The target was the small ribosomal subunit protein bS20 of Rhodopseudomonas palustris, and the site was a largely helical surface engaged by a nanobody. Every structure and binding outcome here was computed, and none was measured.

Target sequence: MANTTSAKKATRKIARRTIVNKSRRTQMRGAVRTVEEAIAKGDRDAAVKAMTRCEPELMQAAQRNIIHRNAASRKVSRLTQKIAKLAK

Starting nanobody: EVQLLESGGGEVQPGGSLRLSCAASGFTDNSNAMSWYRQAPGKQREWVSVILLSGITLYAESVKGRFTISRDNAKNTLYLQMSSLRAEDTAVYYCAKYDRINGIYGLAYWGQGTLVTVKP

A model of the two together, with the target as the first chain:
């Protein structure tokens, strides 16, 4: 039974990575939701403040392969365009 | 420790120009967005401009086209180039930087402010 120990080690590593990535994904989605909620309320100041937190979360998620880099860049661009269109 | 120090404020005539600087020190390893806010006497502090870590800039409608935010990462310094200044731009201007501590979103560090006075 060559590799039984290696297979168990690989399975534990995959499980830990999955748990950590789920937490990181939830954190990223929460940051995006905060921006989107502020935009929906028309609160430009809150949206800008939330975006200053959201951008690093999106970039970190891309760095950690939680989302693709292009998806992170596109989300940043779309959110900032929406914020720019808010009055005041 | 962590410090943001604004400078460059002063008195100026309407239509004049000023350049504000914000020196950042004591921050460890977090590249984050930086912002300018201002507070006129008797008013709430309001957002003026932000530069995101991607380099994208956003401006309040009242300053768009007149103010330019920029950053020199080598000097850890944020700038606000102000032109076509108006009386309503009179305020204390604050530099702010986002930092994430202990998994908590949204600790903004603030400087002490620099006063800009546009003479009527």

Residues are numbered sequentially along each chain. Initially, the binder's CDR2 hydrogen-bonded to target E55 and R44 and lay against V48, T52, P56, T80, I83 and A84. CDR1 touched target T52, while two CDR3 tyrosines covered the region around target R53.

Round 1 made R100L in CDR3, for a loss in predicted affinity. Neither side chain held a steady target contact, and binder L53 gained one with target M59, so the contacts did not explain the loss.

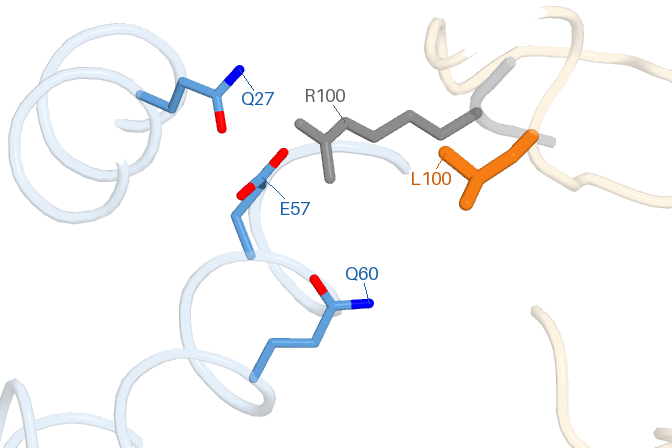
R100L near target Q27, E57 and Q60, with the old side chain gray, the new one orange and target residues blue. In every panel, a dashed line is a polar contact in that particular model; the text goes by what most predictions agree on, which may be fewer bonds.

In round 2, L52H+Y105H was highly detrimental to predicted binding. Binder L52 in CDR2 had rested against target T52 and E55, and Y105 in CDR3 against target Q27, A31, R53 and E57. The variant could not be placed reliably. The more polar histidines may have packed poorly, but neither could be blamed alone.

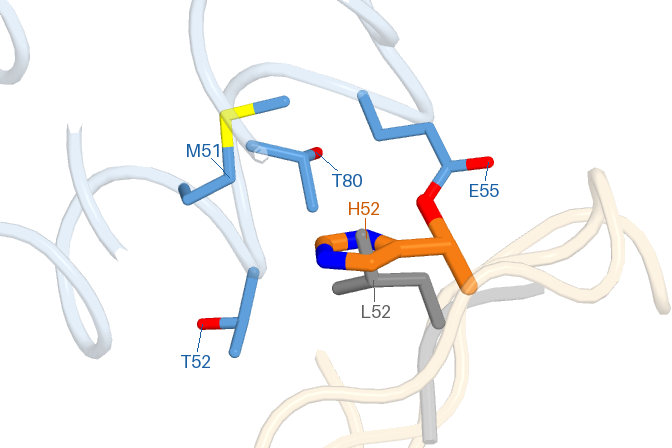
L52H beside target M51, T52, E55 and T80.

Round 3 turned to V50T+Y59D in CDR2, which hurt predicted binding. Binder position 50 shifted its contact from target V48 to T52, while position 59 kept its backbone hydrogen bond to target R44. Binder L58 traded target A84 for V48. Added polarity near a nonpolar patch was a possible cause, and the starting design was retained.

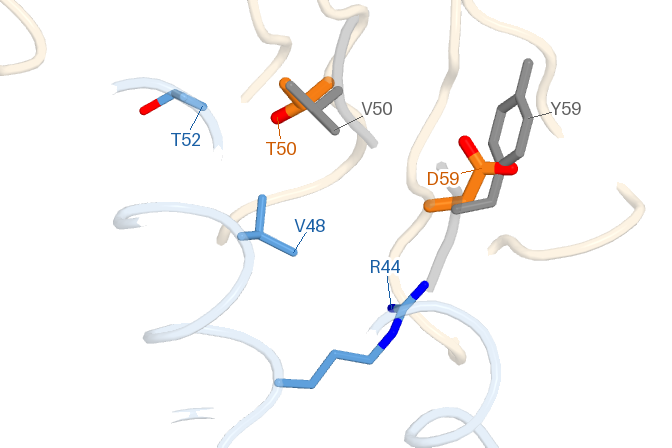
V50T+Y59D with target R44, V48 and T52.

Round 4 compared L58F in CDR2 with the starting design, and the better predicted binder was the variant. Leucine had touched target I83 and A84; phenylalanine kept both and added V48 and T80. The broader ring probably covered this largely hydrophobic patch more fully. The change was carried forward.

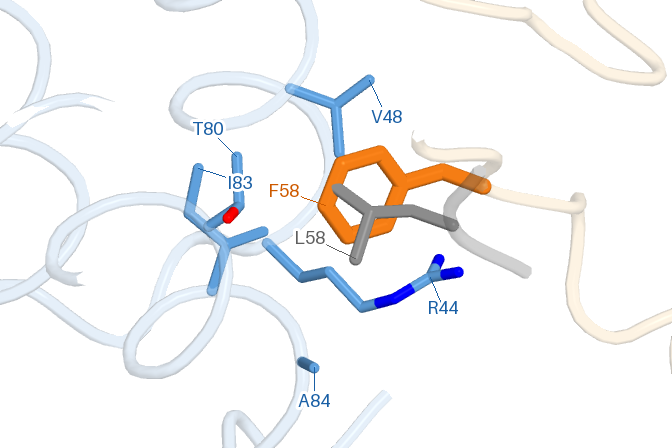
L58F among target R44, V48, T80, I83 and A84.

With L53I in round 5, modelled binding strength was higher than for the best design so far. This CDR2 position kept its backbone hydrogen bond and packing with target E55 and regained the starting contact with P56. Branching nearer the backbone may have suited that surface, and isoleucine was kept.

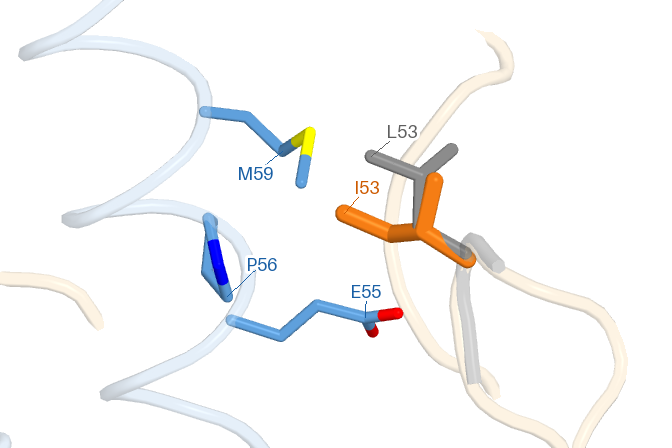
L53I beside target E55, P56 and M59.

Round 6 made I53Y+Y105D, for a large loss in predicted affinity. Binder Y53 kept the backbone hydrogen bond but no longer packed against target E55 and P56. Binder D105 only grazed target R53, where tyrosine had covered R53 and P56. Either loss of packing could have been responsible.

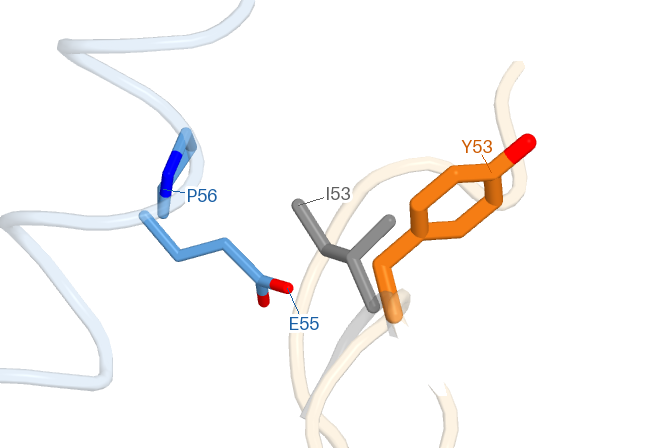
I53Y beside target E55 and P56.

For predicted binding, D99E in round 7 was neutral. Neither acidic side chain at this CDR3 position engaged the target steadily, so the extra methylene apparently had nothing to offer. Aspartate stayed.

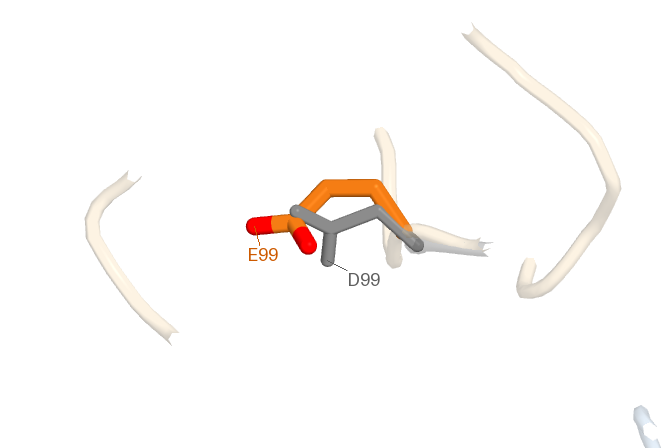
D99E, with no target residue close enough to draw.

Round 8 concerned R100L+I104R in CDR3, which left predicted binding about the same. Binder R100 by now formed a salt bridge with target E57 and a hydrogen bond to Q60, and leucine lost both. Binder R104 brushed target Q27, where isoleucine had no steady contact, and binder Y105 gained hydrogen bonds to target R53 and Q60. These effects may have cancelled, and the pair was not kept.

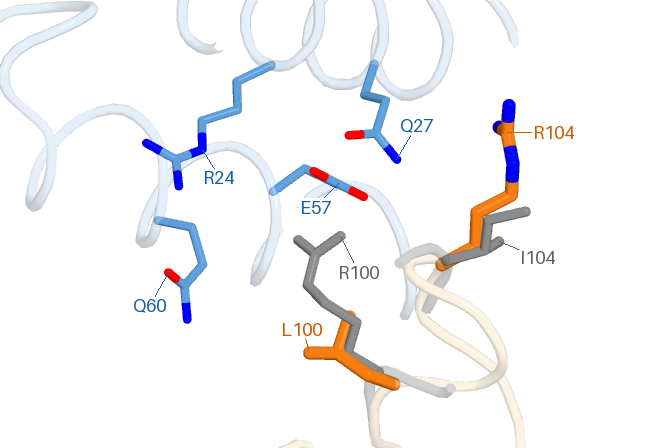
R100L+I104R near target R24, Q27, E57 and Q60.

Round 9 compared S54W in CDR2 with the best design so far, and neither was predicted to bind better. Tryptophan kept the backbone hydrogen bond to target E55 but exchanged serine's side-chain bond for packing against E55, M59, S73 and V76. Binder F58 also lost target A84. The trade appeared even, and serine remained.

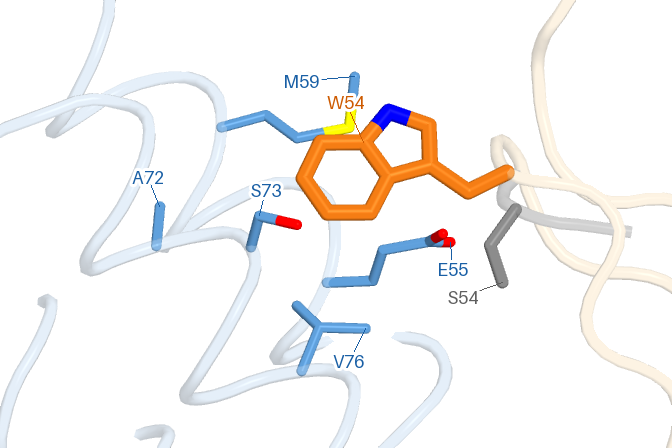
S54W among target E55, M59, A72, S73 and V76.

With F58E in round 10, expected binding strength was far lower. The ring had spanned target V48, T80, I83 and A84, and the variant had no reliable placement. Burying a carboxylate there would probably have cost its hydration with little in return.

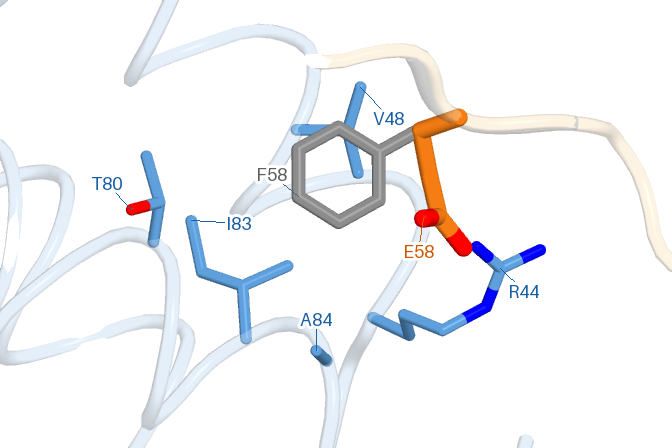
F58E laid onto the earlier design's pose, near target R44, V48, T80, I83 and A84.

Round 11 made I56L+Y105V, for a large loss in predicted affinity. Binder position 56 in CDR2 still touched target T80, and position 105 still touched target R53 and P56, although binder F58 lost target A84. These contacts hardly explained so large a drop. Valine's smaller surface may have mattered, but the changes were not separated.

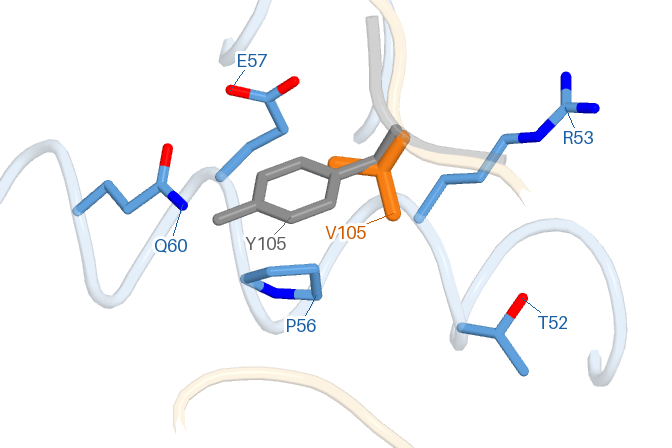
Y105V near target T52, R53, P56, E57 and Q60.

In round 12, L52E was highly detrimental to computed binding. Leucine had lain against target T52 and E55, and no trustworthy complex emerged with glutamate. An acid beside target E55 would plausibly have replaced packing with repulsion.

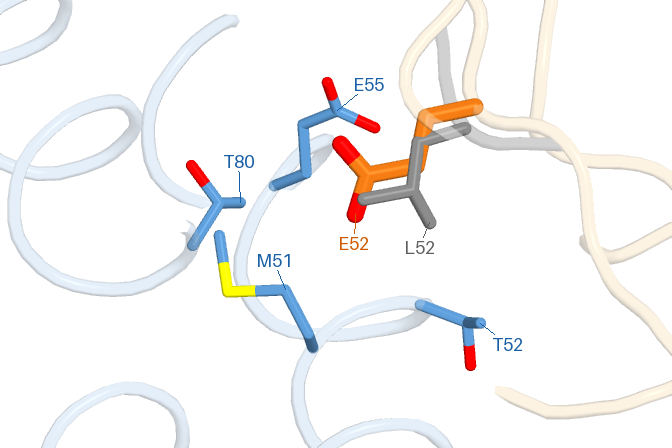
L52E laid onto the earlier design's pose, near target M51, T52, E55 and T80.

Round 13 took up R100Q, which hurt predicted binding. Glutamine rested against target Q60 but lacked arginine's hydrogen bond to it and its salt bridge with target E57. Lost charge was a plausible cause, although round 1 had favored arginine even without a steady salt bridge.

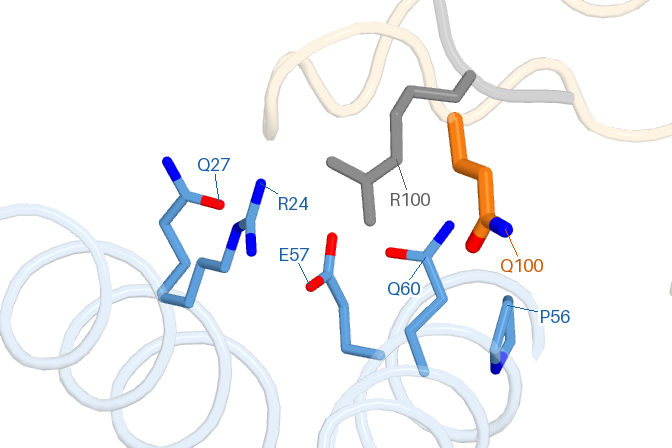
R100Q near target R24, Q27, P56, E57 and Q60.

Round 14 compared A33P+I104R with the best design so far, and the better predicted binder was the variant. In CDR1, alanine had only skimmed target T52, whereas proline packed against T52 and P56. Binder R104 added glancing contacts with target Q27 and E57. This round alone could not divide the credit, and both changes were carried forward.

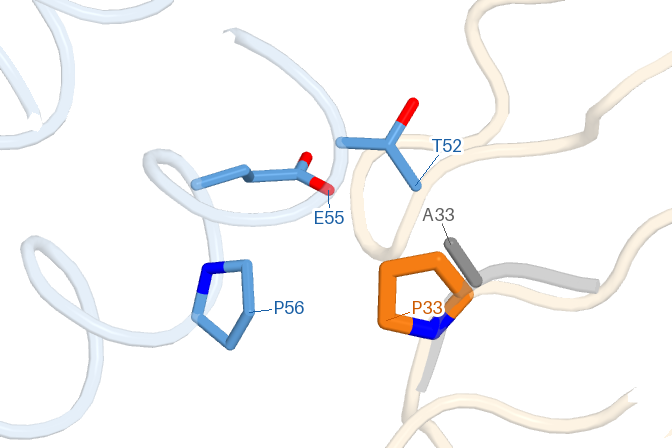
A33P beside target T52, E55 and P56.

With R104V in round 15, modelled binding strength was about level with the best design so far. Valine lost the faint contacts with target Q27 and E57 at no evident cost, suggesting that proline had supplied most of the preceding gain. Arginine stayed.

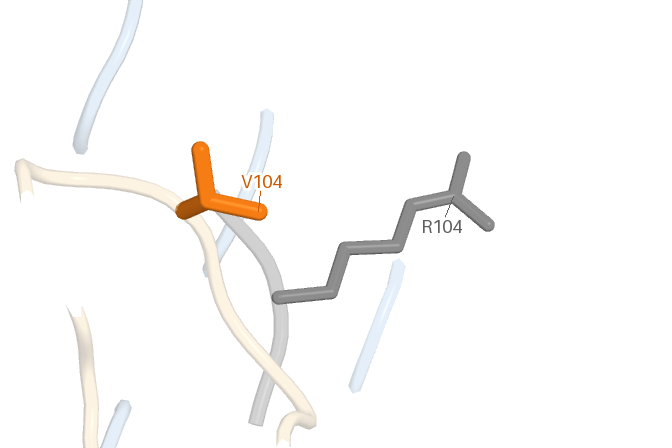
R104V, with the old binder laid onto the new pose and no target residue close enough to draw.

Round 16 made P33N, for a large loss in predicted affinity. Asparagine still touched target T52 and added a hydrogen bond to its backbone, but lost target P56. The new bond apparently could not replace proline's nonpolar packing, or perhaps its stiffening of the loop.

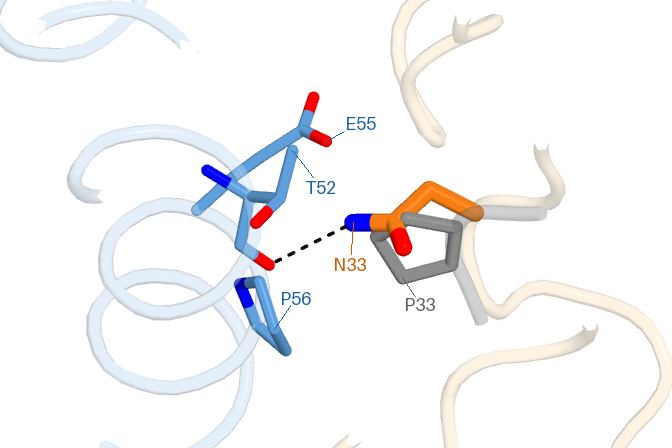
P33N beside target T52, E55 and P56.

In round 17, F58N was highly detrimental to predicted binding. Asparagine hydrogen-bonded to target D45 and kept V48, but gave up T80 and I83. Other contacts shifted, and binder Y59 lost its backbone bond to target R44. As with glutamate, a polar side chain seemed ill suited to this patch.

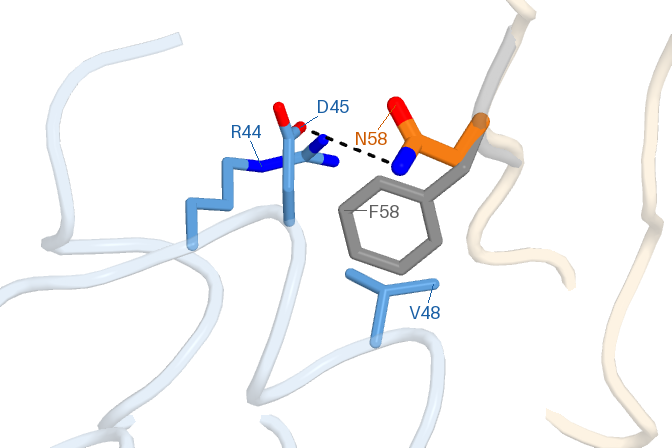
F58N, with the old binder laid onto the new pose, near target R44, D45 and V48.

The best design overall was A33P+L53I+L58F+I104R, which had a confidently modelled interface and was predicted to bind far better than the starting nanobody.

Final sequence: EVQLLESGGGEVQPGGSLRLSCAASGFTDNSNPMSWYRQAPGKQREWVSVILISGITFYAESVKGRFTISRDNAKNTLYLQMSSLRAEDTAVYYCAKYDRINGRYGLAYWGQGTLVTVKP

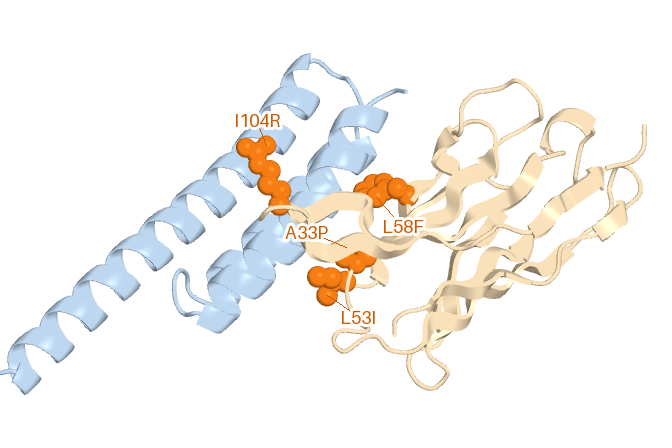
The final complex, with the target pale blue, the binder pale orange and the side chains of A33P+L53I+L58F+I104R as orange spheres.

Against this target, the predictions favored close nonpolar packing: phenylalanine at binder position 58 over target V48, T80 and I83, leucine at 52 against target T52 and E55, and isoleucine at 53 and proline at 33 around target P56. Backbone hydrogen bonds from binder positions 53 and 54 to target E55, and from 59 to target R44, accompanied that packing. In CDR3 they favored arginine at 100, near target E57 and Q60, and probably tyrosine at 105, which was only ever changed alongside another residue. Binder positions 54, 99 and 104 tolerated the substitutions tried. The changes to avoid were acidic or small polar side chains at 58, an acid at 52, and asparagine at 33, even where a new hydrogen bond came in exchange.